Scientist: How does a nanobody grip a hydrophobic patch bordered by charged side chains? That is the problem at this site on a bacterial RelE/StbE-family mRNA interferase toxin.

The target: MRTIERSSTFKRDYKHTKANPQHRSDLDALVMKILAALVADQTLPASNRDHALSGQWTGNRECHIKPDLLLVYRKLDHNILRLVRLGSHSELFS

The starting nanobody: QVQLQESGGGLVQAGGSLRLSCAASGRINYLYIIGWFRQAPGKEREFVAAINLRNDDTKYVDSVKGRFTISRDNSKNTVYLEMNSLKPEDTAVYYCGAMILGFTDEISAEHVLYWGQGTQVTVSS

This is the structural model for those sequences.
Amino acid sequence: MRTIERSSTFKRDYKHTKANPQHRSDLDALVMKILAALVADQTLPASNRDHALSGQWTGNRECHIKPDLLLVYRKLDHNILRLVRLGSHSELFS
Amino acid sequence: QVQLQESGGGLVQAGGSLRLSCAASGRINYLYIIGWFRQAPGKEREFVAAINLRNDDTKYVDSVKGRFTISRDNSKNTVYLEMNSLKPEDTAVYYCGAMILGFTDEISAEHVLYWGQGTQVTVSS
Repeated sequence: MRTIERSSTFKRDYKHTKANPQHRSDLDALVMKILAALVADQTLPASNRDHALSGQWTGNRECHIKPDLLLVYRKLDHNILRLVRLGSHSELFS
Repeated sequence: QVQLQESGGGLVQAGGSLRLSCAASGRINYLYIIGWFRQAPGKEREFVAAINLRNDDTKYVDSVKGRFTISRDNSKNTVYLEMNSLKPEDTAVYYCGAMILGFTDEISAEHVLYWGQGTQVTVSS
């Protein structure tokens, strides 16, 4: 099973997202369900649209917590799940 | 699929003792924090005690310090809450909950990923 690491940017992203009324009430539950699957190396449901990123993001993956809320993460060896970014597509890729 | 099952609840007189058990099934032994929470009628579910399965650090709410002890067996699949010197105000449904270590720095009911069904503890005067 993997240990979770959070980047400093992810911690700021999470705080920012939690302050948004659209996400405040359900953010923790939705993120925790996805993290439980990822730390166990389980496949995410198709609705999360999990996929590898390319270009300058090579080595990272992205999945949809909600249609407009993305988690960028990285698996290092078999030991670490690194949480890289959280936000809307425009916030992360503009 | 991860399941938690509490046992050991019951009726006890004030000053008595009970030991609650939280048995985990599936891959729950990969969870990093197991906590006990309780809910009295008409109140919010409140934190009681937690154990960090990675390093065995424990935390308690102030009202139970010195009376309750959280522990686990060597298999790390079962977590116990030993409750001594029980008071009528300890009457509640007790739930065990599982939280992922590293996700957040605080322990609260809203960060629990998996809940047990609950076990009733009733302390009569």

Colleague: Every structure and binding effect here is a computational prediction, not a measurement. Numbering runs sequentially along each chain, following no antibody scheme. Each variant makes replacements in the incumbent, the best binder so far.

Scientist: Is Arg27Asn+Arg54Lys+Ile100Val+Phe103His deleterious to binding?

Colleague: Yes, it is predicted to be. In the incumbent's CDR3, Ile100 rests against target Ile4, Leu35 and Ala36, and Phe103 against target Tyr14, Val31, Met32 and Leu35. Smaller valine and more polar histidine probably cover that patch poorly, but the variant has no reliable pose.

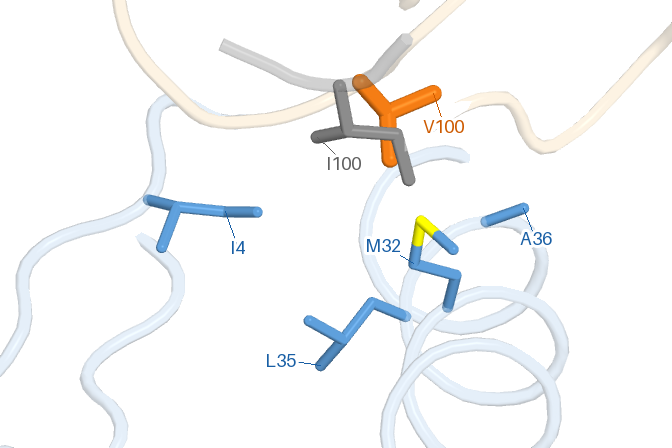
Ile100Val is overlaid on the earlier pose near target Ile4 and Leu35, with the old side chain gray, the new orange and target residues blue. In every panel, a dashed line is a polar contact in that particular model; some don't hold up in repeat predictions, and the text doesn't count them.

Scientist: Your verdict on Asn29Ser+Leu31Ser+Ile100Leu+Phe103Leu: help, hindrance or neither?

Colleague: A predicted help, so it becomes the incumbent. In CDR1, Ser29 and Ser31 reach target Met1, where their predecessors have no steady contact, and Ser31 hydrogen-bonds to the target's Arg2 backbone. Leu100 adds target Met32. Leu103 gives up target Val31 and Leu35 but gains a backbone hydrogen bond to target Arg6. Either loop could be responsible.

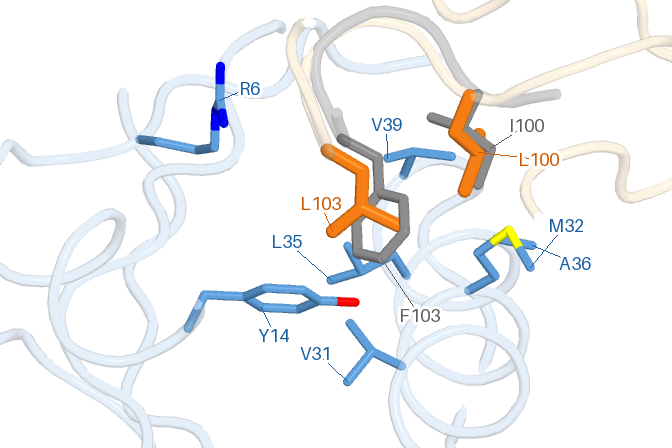
Phe103Leu+Ile100Leu is shown with target Arg6, Tyr14 and Met32.

Scientist: Will Leu100Phe+His111Arg let the binder engage more strongly?

Colleague: No, far less strongly by prediction, with no trustworthy pose. Phenylalanine may crowd the space Leu100 occupies. His111 hydrogen-bonds to target Asp28, and although arginine could pair with that acid, it does not rescue this combination.

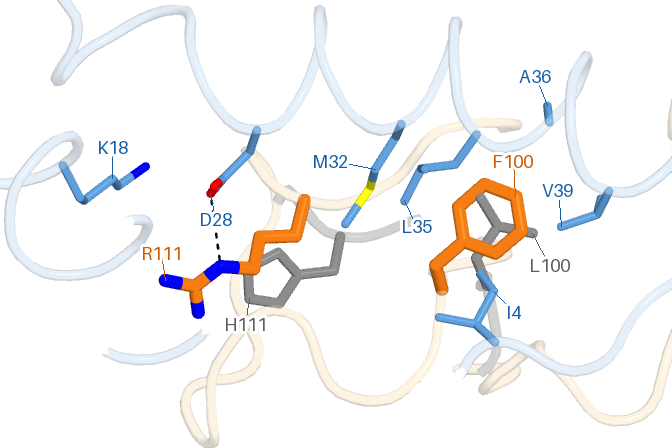
Leu100Phe+His111Arg is shown with target Ile4, Asp28 and Met32.

Scientist: Is Ser29Asn+Leu113Tyr tolerated without loss of affinity?

Colleague: No, computed affinity falls. Ser29 lies against target Met1, and CDR3's Leu113 against target Met32. Larger side chains may fit these methionines poorly, though their placement is uncertain.

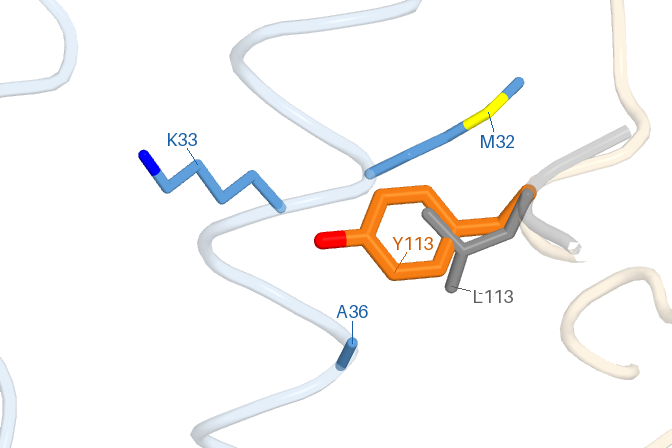
Leu113Tyr appears beside target Met32, Lys33 and Ala36.

Scientist: Which binds more tightly, Arg27Leu+Leu113Ile or the incumbent?

Colleague: The incumbent, as modelled. CDR1's Arg27 only grazes target Met1, while branching nearer the backbone at 113 might disturb packing on target Met32. No dependable pose confirms that.

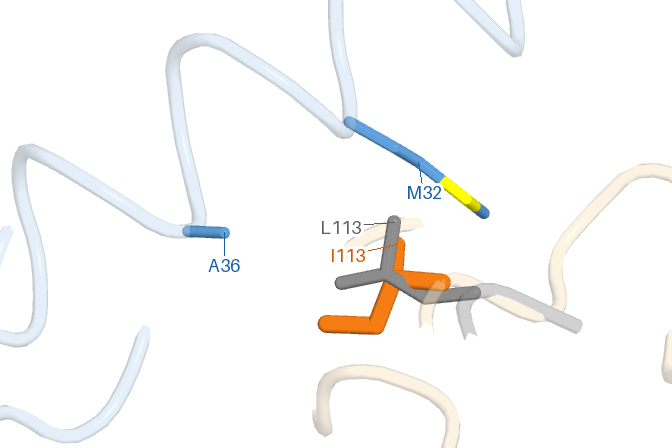
Leu113Ile appears beside target Met32 and Ala36.

Scientist: Is Arg27Phe+Arg54Asn+Leu100Ala+Leu103Tyr deleterious?

Colleague: Yes, severely in the prediction, and its contacts are unresolved. Alanine probably cannot match Leu100's reach across the patch, tyrosine brings bulk and a hydroxyl where Leu103 meets target Tyr14 and Met32, and CDR2 may lose Arg54's contact with target Thr3.

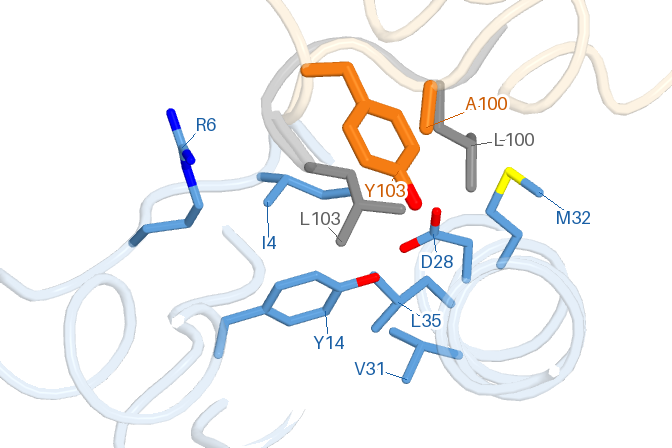
Leu103Tyr+Leu100Ala is overlaid on the earlier pose near target Ile4, Tyr14 and Met32.

Scientist: Does Tyr32Phe+Leu100Ile help, hinder or do neither?

Colleague: It is expected to hinder. CDR1's Tyr32, which leans on target Met1, loses its hydroxyl, and Leu100 changes its branching. Shape may matter beyond hydrophobicity, but without a credible pose the cause stays open.

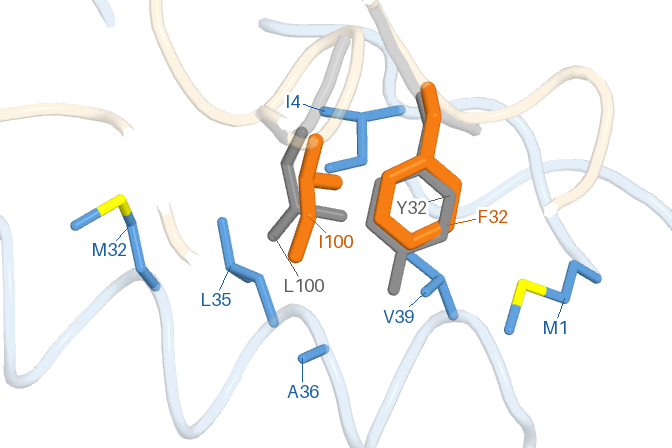
Leu100Ile+Tyr32Phe is overlaid on the earlier pose near target Met1, Ile4 and Leu35.

Scientist: Will Ser29Phe+Ser31Tyr+Tyr32Val+Thr104Glu strengthen engagement?

Colleague: No, modelled binding weakens, and the arrangement is unclear. Rebuilding CDR1 around target Met1 may cost Ser31's hydrogen bond. Thr104 only brushes target Arg6, and any attraction glutamate adds seems insufficient.

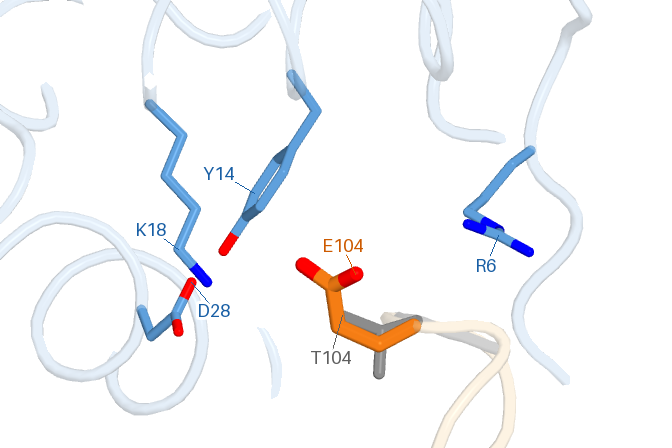
Thr104Glu is shown with target Arg6, Tyr14 and Lys18.

Scientist: Is Leu101Ser+His111Gln tolerated without loss of affinity?

Colleague: Yes, and predicted affinity improves greatly, making this the incumbent. Position 101 skims target Ile4 either way. Gln111 loses histidine's hydrogen bond to target Asp28 but packs against both it and target Met32. Ser29 leaves target Met1, while Leu100 gains target Val39 and Leu103 gains target Phe10 and Val31. Together the replacements seem to seat CDR3 more snugly.

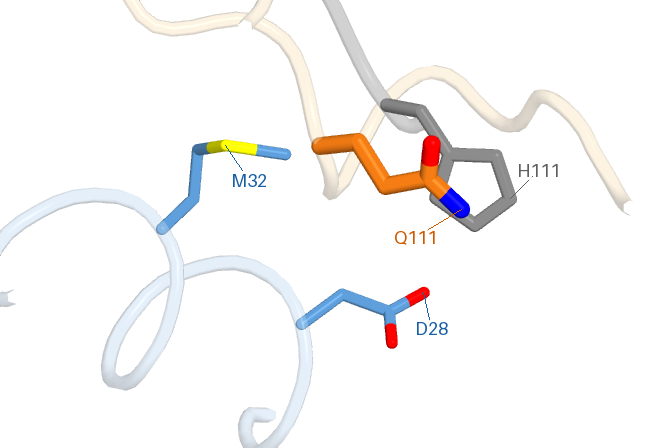
His111Gln appears beside target Asp28 and Met32.

Scientist: Compare Ser31Gly+Leu103Pro+Asp105Asn+Glu110Tyr with the incumbent: which binds more tightly?

Colleague: The incumbent, by a wide computed margin. The variant cannot be placed reliably, but proline lacks an amide hydrogen, possibly breaking Leu103's backbone bond to target Arg6, and neutral asparagine cannot keep Asp105's salt bridge to that arginine. Glu110's backbone bond to target Ala29 may also suffer.

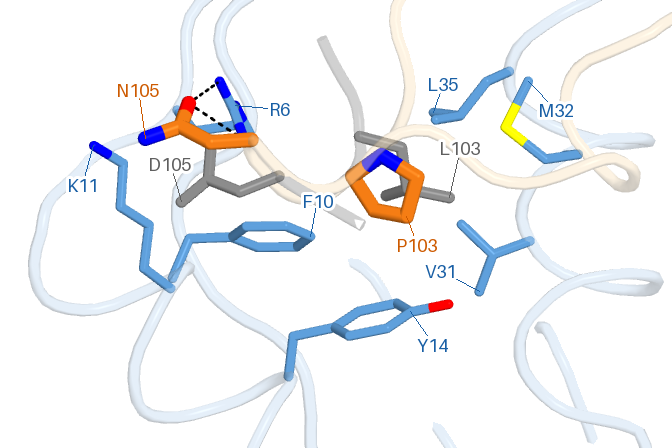
Leu103Pro+Asp105Asn is shown with target Arg6, Phe10 and Tyr14.

Scientist: Is Ser31Asp+Arg54Tyr+Thr104Ile+Glu110Gln deleterious?

Colleague: Yes, a large loss is predicted. In the incumbent, Ser31 lightly touches target Met1 and Arg2, Arg54 hydrogen-bonds to target Thr3, and Thr104 meets target Tyr14. Altered charge and bulk may upset these edges, but no firm pose shows how.

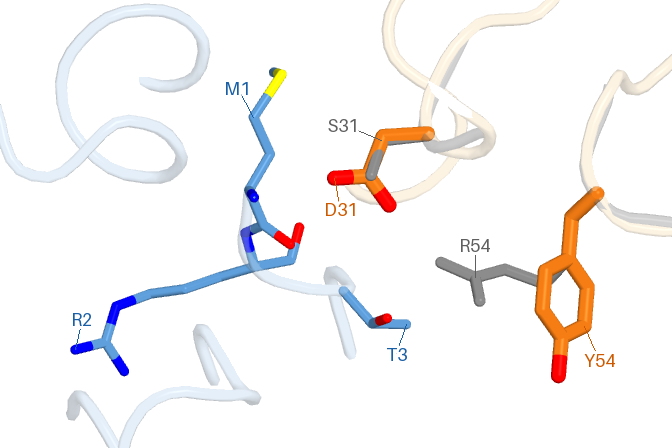
Ser31Asp+Arg54Tyr is overlaid on the earlier pose near target Met1, Arg2 and Thr3.

Scientist: What is your verdict on Tyr32Thr+Thr104Tyr?

Colleague: A major predicted hindrance. Threonine may fall short of target Met1, and tyrosine may crowd target Tyr14, though the new contacts are unknown.

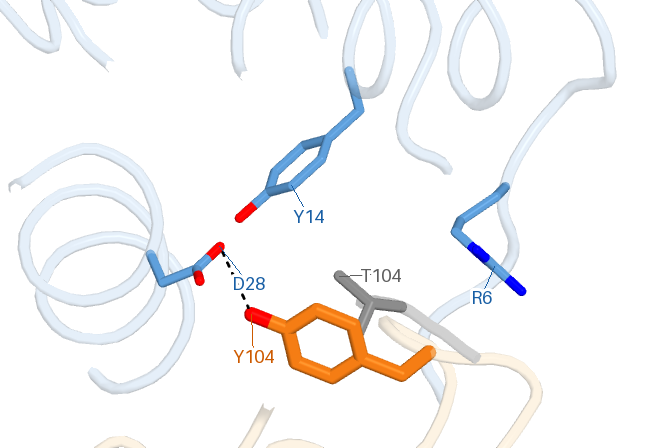
Thr104Tyr appears beside target Arg6, Tyr14 and Asp28.

Scientist: Will Tyr30Ser+Met99Leu let the binder engage more strongly?

Colleague: Yes, more strongly as modelled, and it becomes the incumbent. Ser30 drops tyrosine's faint contact with target Met1 and Thr3. Leu99 sits against target Met32, which Met99 scarcely reaches. That packing plausibly contributes, although neither replacement is tested alone.

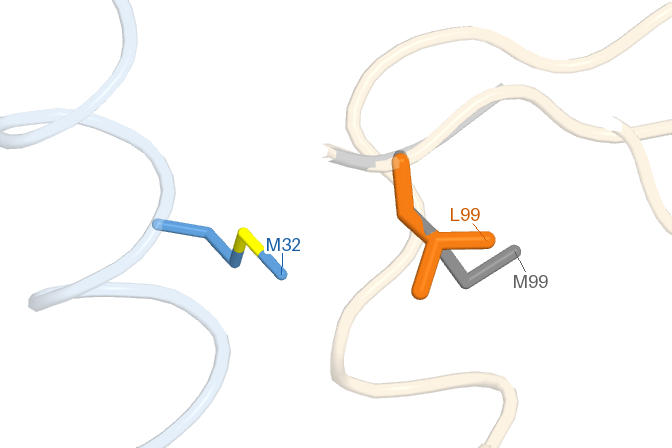
Met99Leu appears beside target Met32.

Scientist: Is Leu100Tyr+Gly102Phe tolerated?

Colleague: No, expected affinity drops sharply, with no convincing pose. Leu100 is surrounded by hydrophobic target residues, and Gly102's backbone hydrogen-bonds to target Arg6. There is probably too little room for these rings.

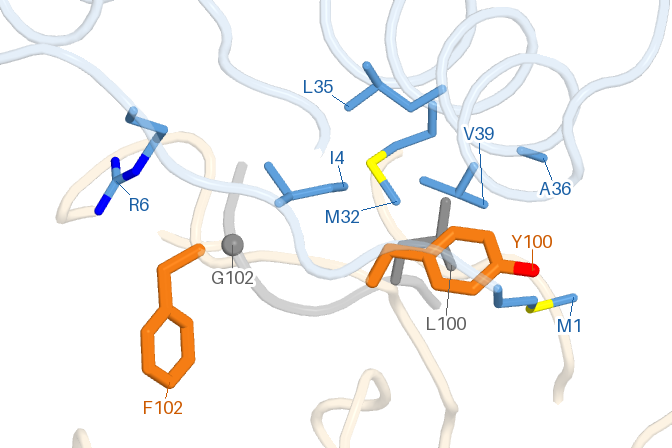
Leu100Tyr+Gly102Phe is shown with target Ile4, Arg6 and Leu35.

Scientist: Which binds more tightly, Ser31Asn+Gly102Leu or the incumbent?

Colleague: The incumbent, by far, in the prediction. Asn31 keeps the bond to target Arg2 and adds one to the target's Ile4 backbone. Leu102, however, trades glycine's bond to target Arg6 for contact with target Leu35. Leu103 loses that target leucine, Leu100 loses target Val39, and Asp105's salt bridge breaks. A side chain at 102 may wedge the loop away.

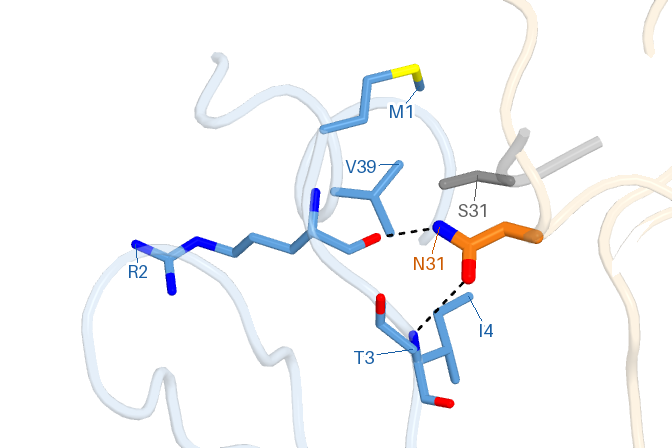
Ser31Asn appears beside target Met1, Arg2 and Ile4.

Scientist: Is Asp56Ser+Glu110Ser deleterious?

Colleague: No, it is computed to be about neutral, so the incumbent stays. CDR2's position 56 makes no steady contact either way. Glu110 forms a salt bridge with target Lys18 but sits near like-charged target Asp28; Ser110 instead hydrogen-bonds to that aspartate and, backbone to backbone, target Ala29. Ser108 loses its bond to target Asp28, while Arg54 gains contact with target Thr3. These trades seem to cancel.

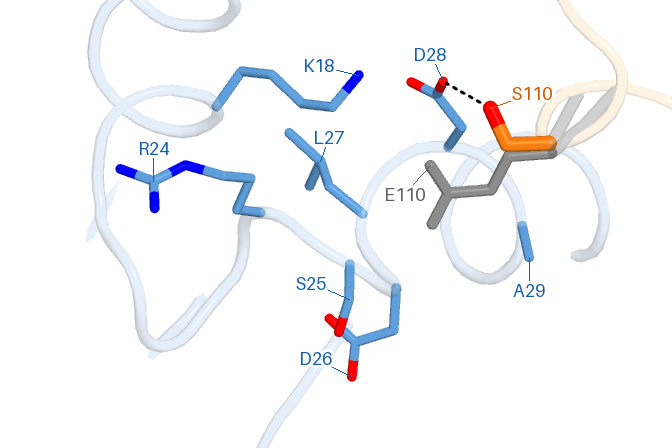
Glu110Ser is shown with target Lys18, Asp28 and Ala29.

Scientist: Which design is best overall?

Colleague: The one carrying Asn29Ser+Tyr30Ser+Leu31Ser+Met99Leu+Ile100Leu+Leu101Ser+Phe103Leu+His111Gln. It has a confidently modelled interface and is predicted to bind far better than the start.

Its sequence: QVQLQESGGGLVQAGGSLRLSCAASGRISSSYIIGWFRQAPGKEREFVAAINLRNDDTKYVDSVKGRFTISRDNSKNTVYLEMNSLKPEDTAVYYCGALLSGLTDEISAEQVLYWGQGTQVTVSS

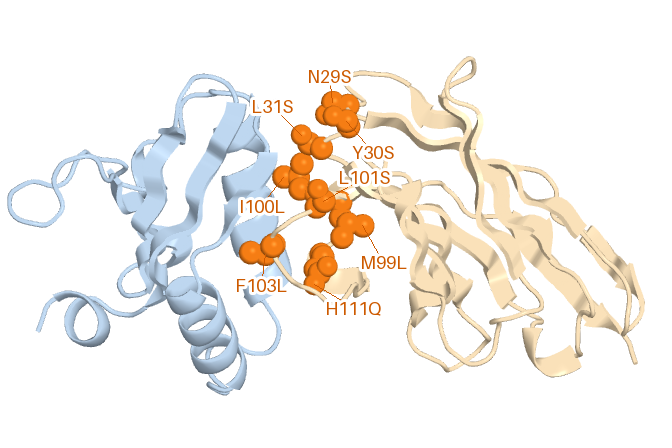
The final complex shows the target in pale blue, the binder in pale orange and side chains differing from the start as orange spheres.

Scientist: What does this target want from a binder?

Colleague: The predictions favor CDR3 leucines over the hydrophobic patch: 100 and 103 at its center, with 99 and 113 against target Met32. They favor holding target Arg6 through the backbones of Gly102 and Leu103 and an acid at 105. At the edges, Gln111 and Ser108 meet target Asp28, while a small hydrogen-bonding residue at 31 and Tyr32 hold the target's N-terminus. Position 110 appears to accept glutamate or serine.

Because the replacements come in groups, individual preferences remain inferences. Still, the predictions favor avoiding aromatic, smaller or beta-branched residues at 100, bulk at 102, and proline or polar rings at 103.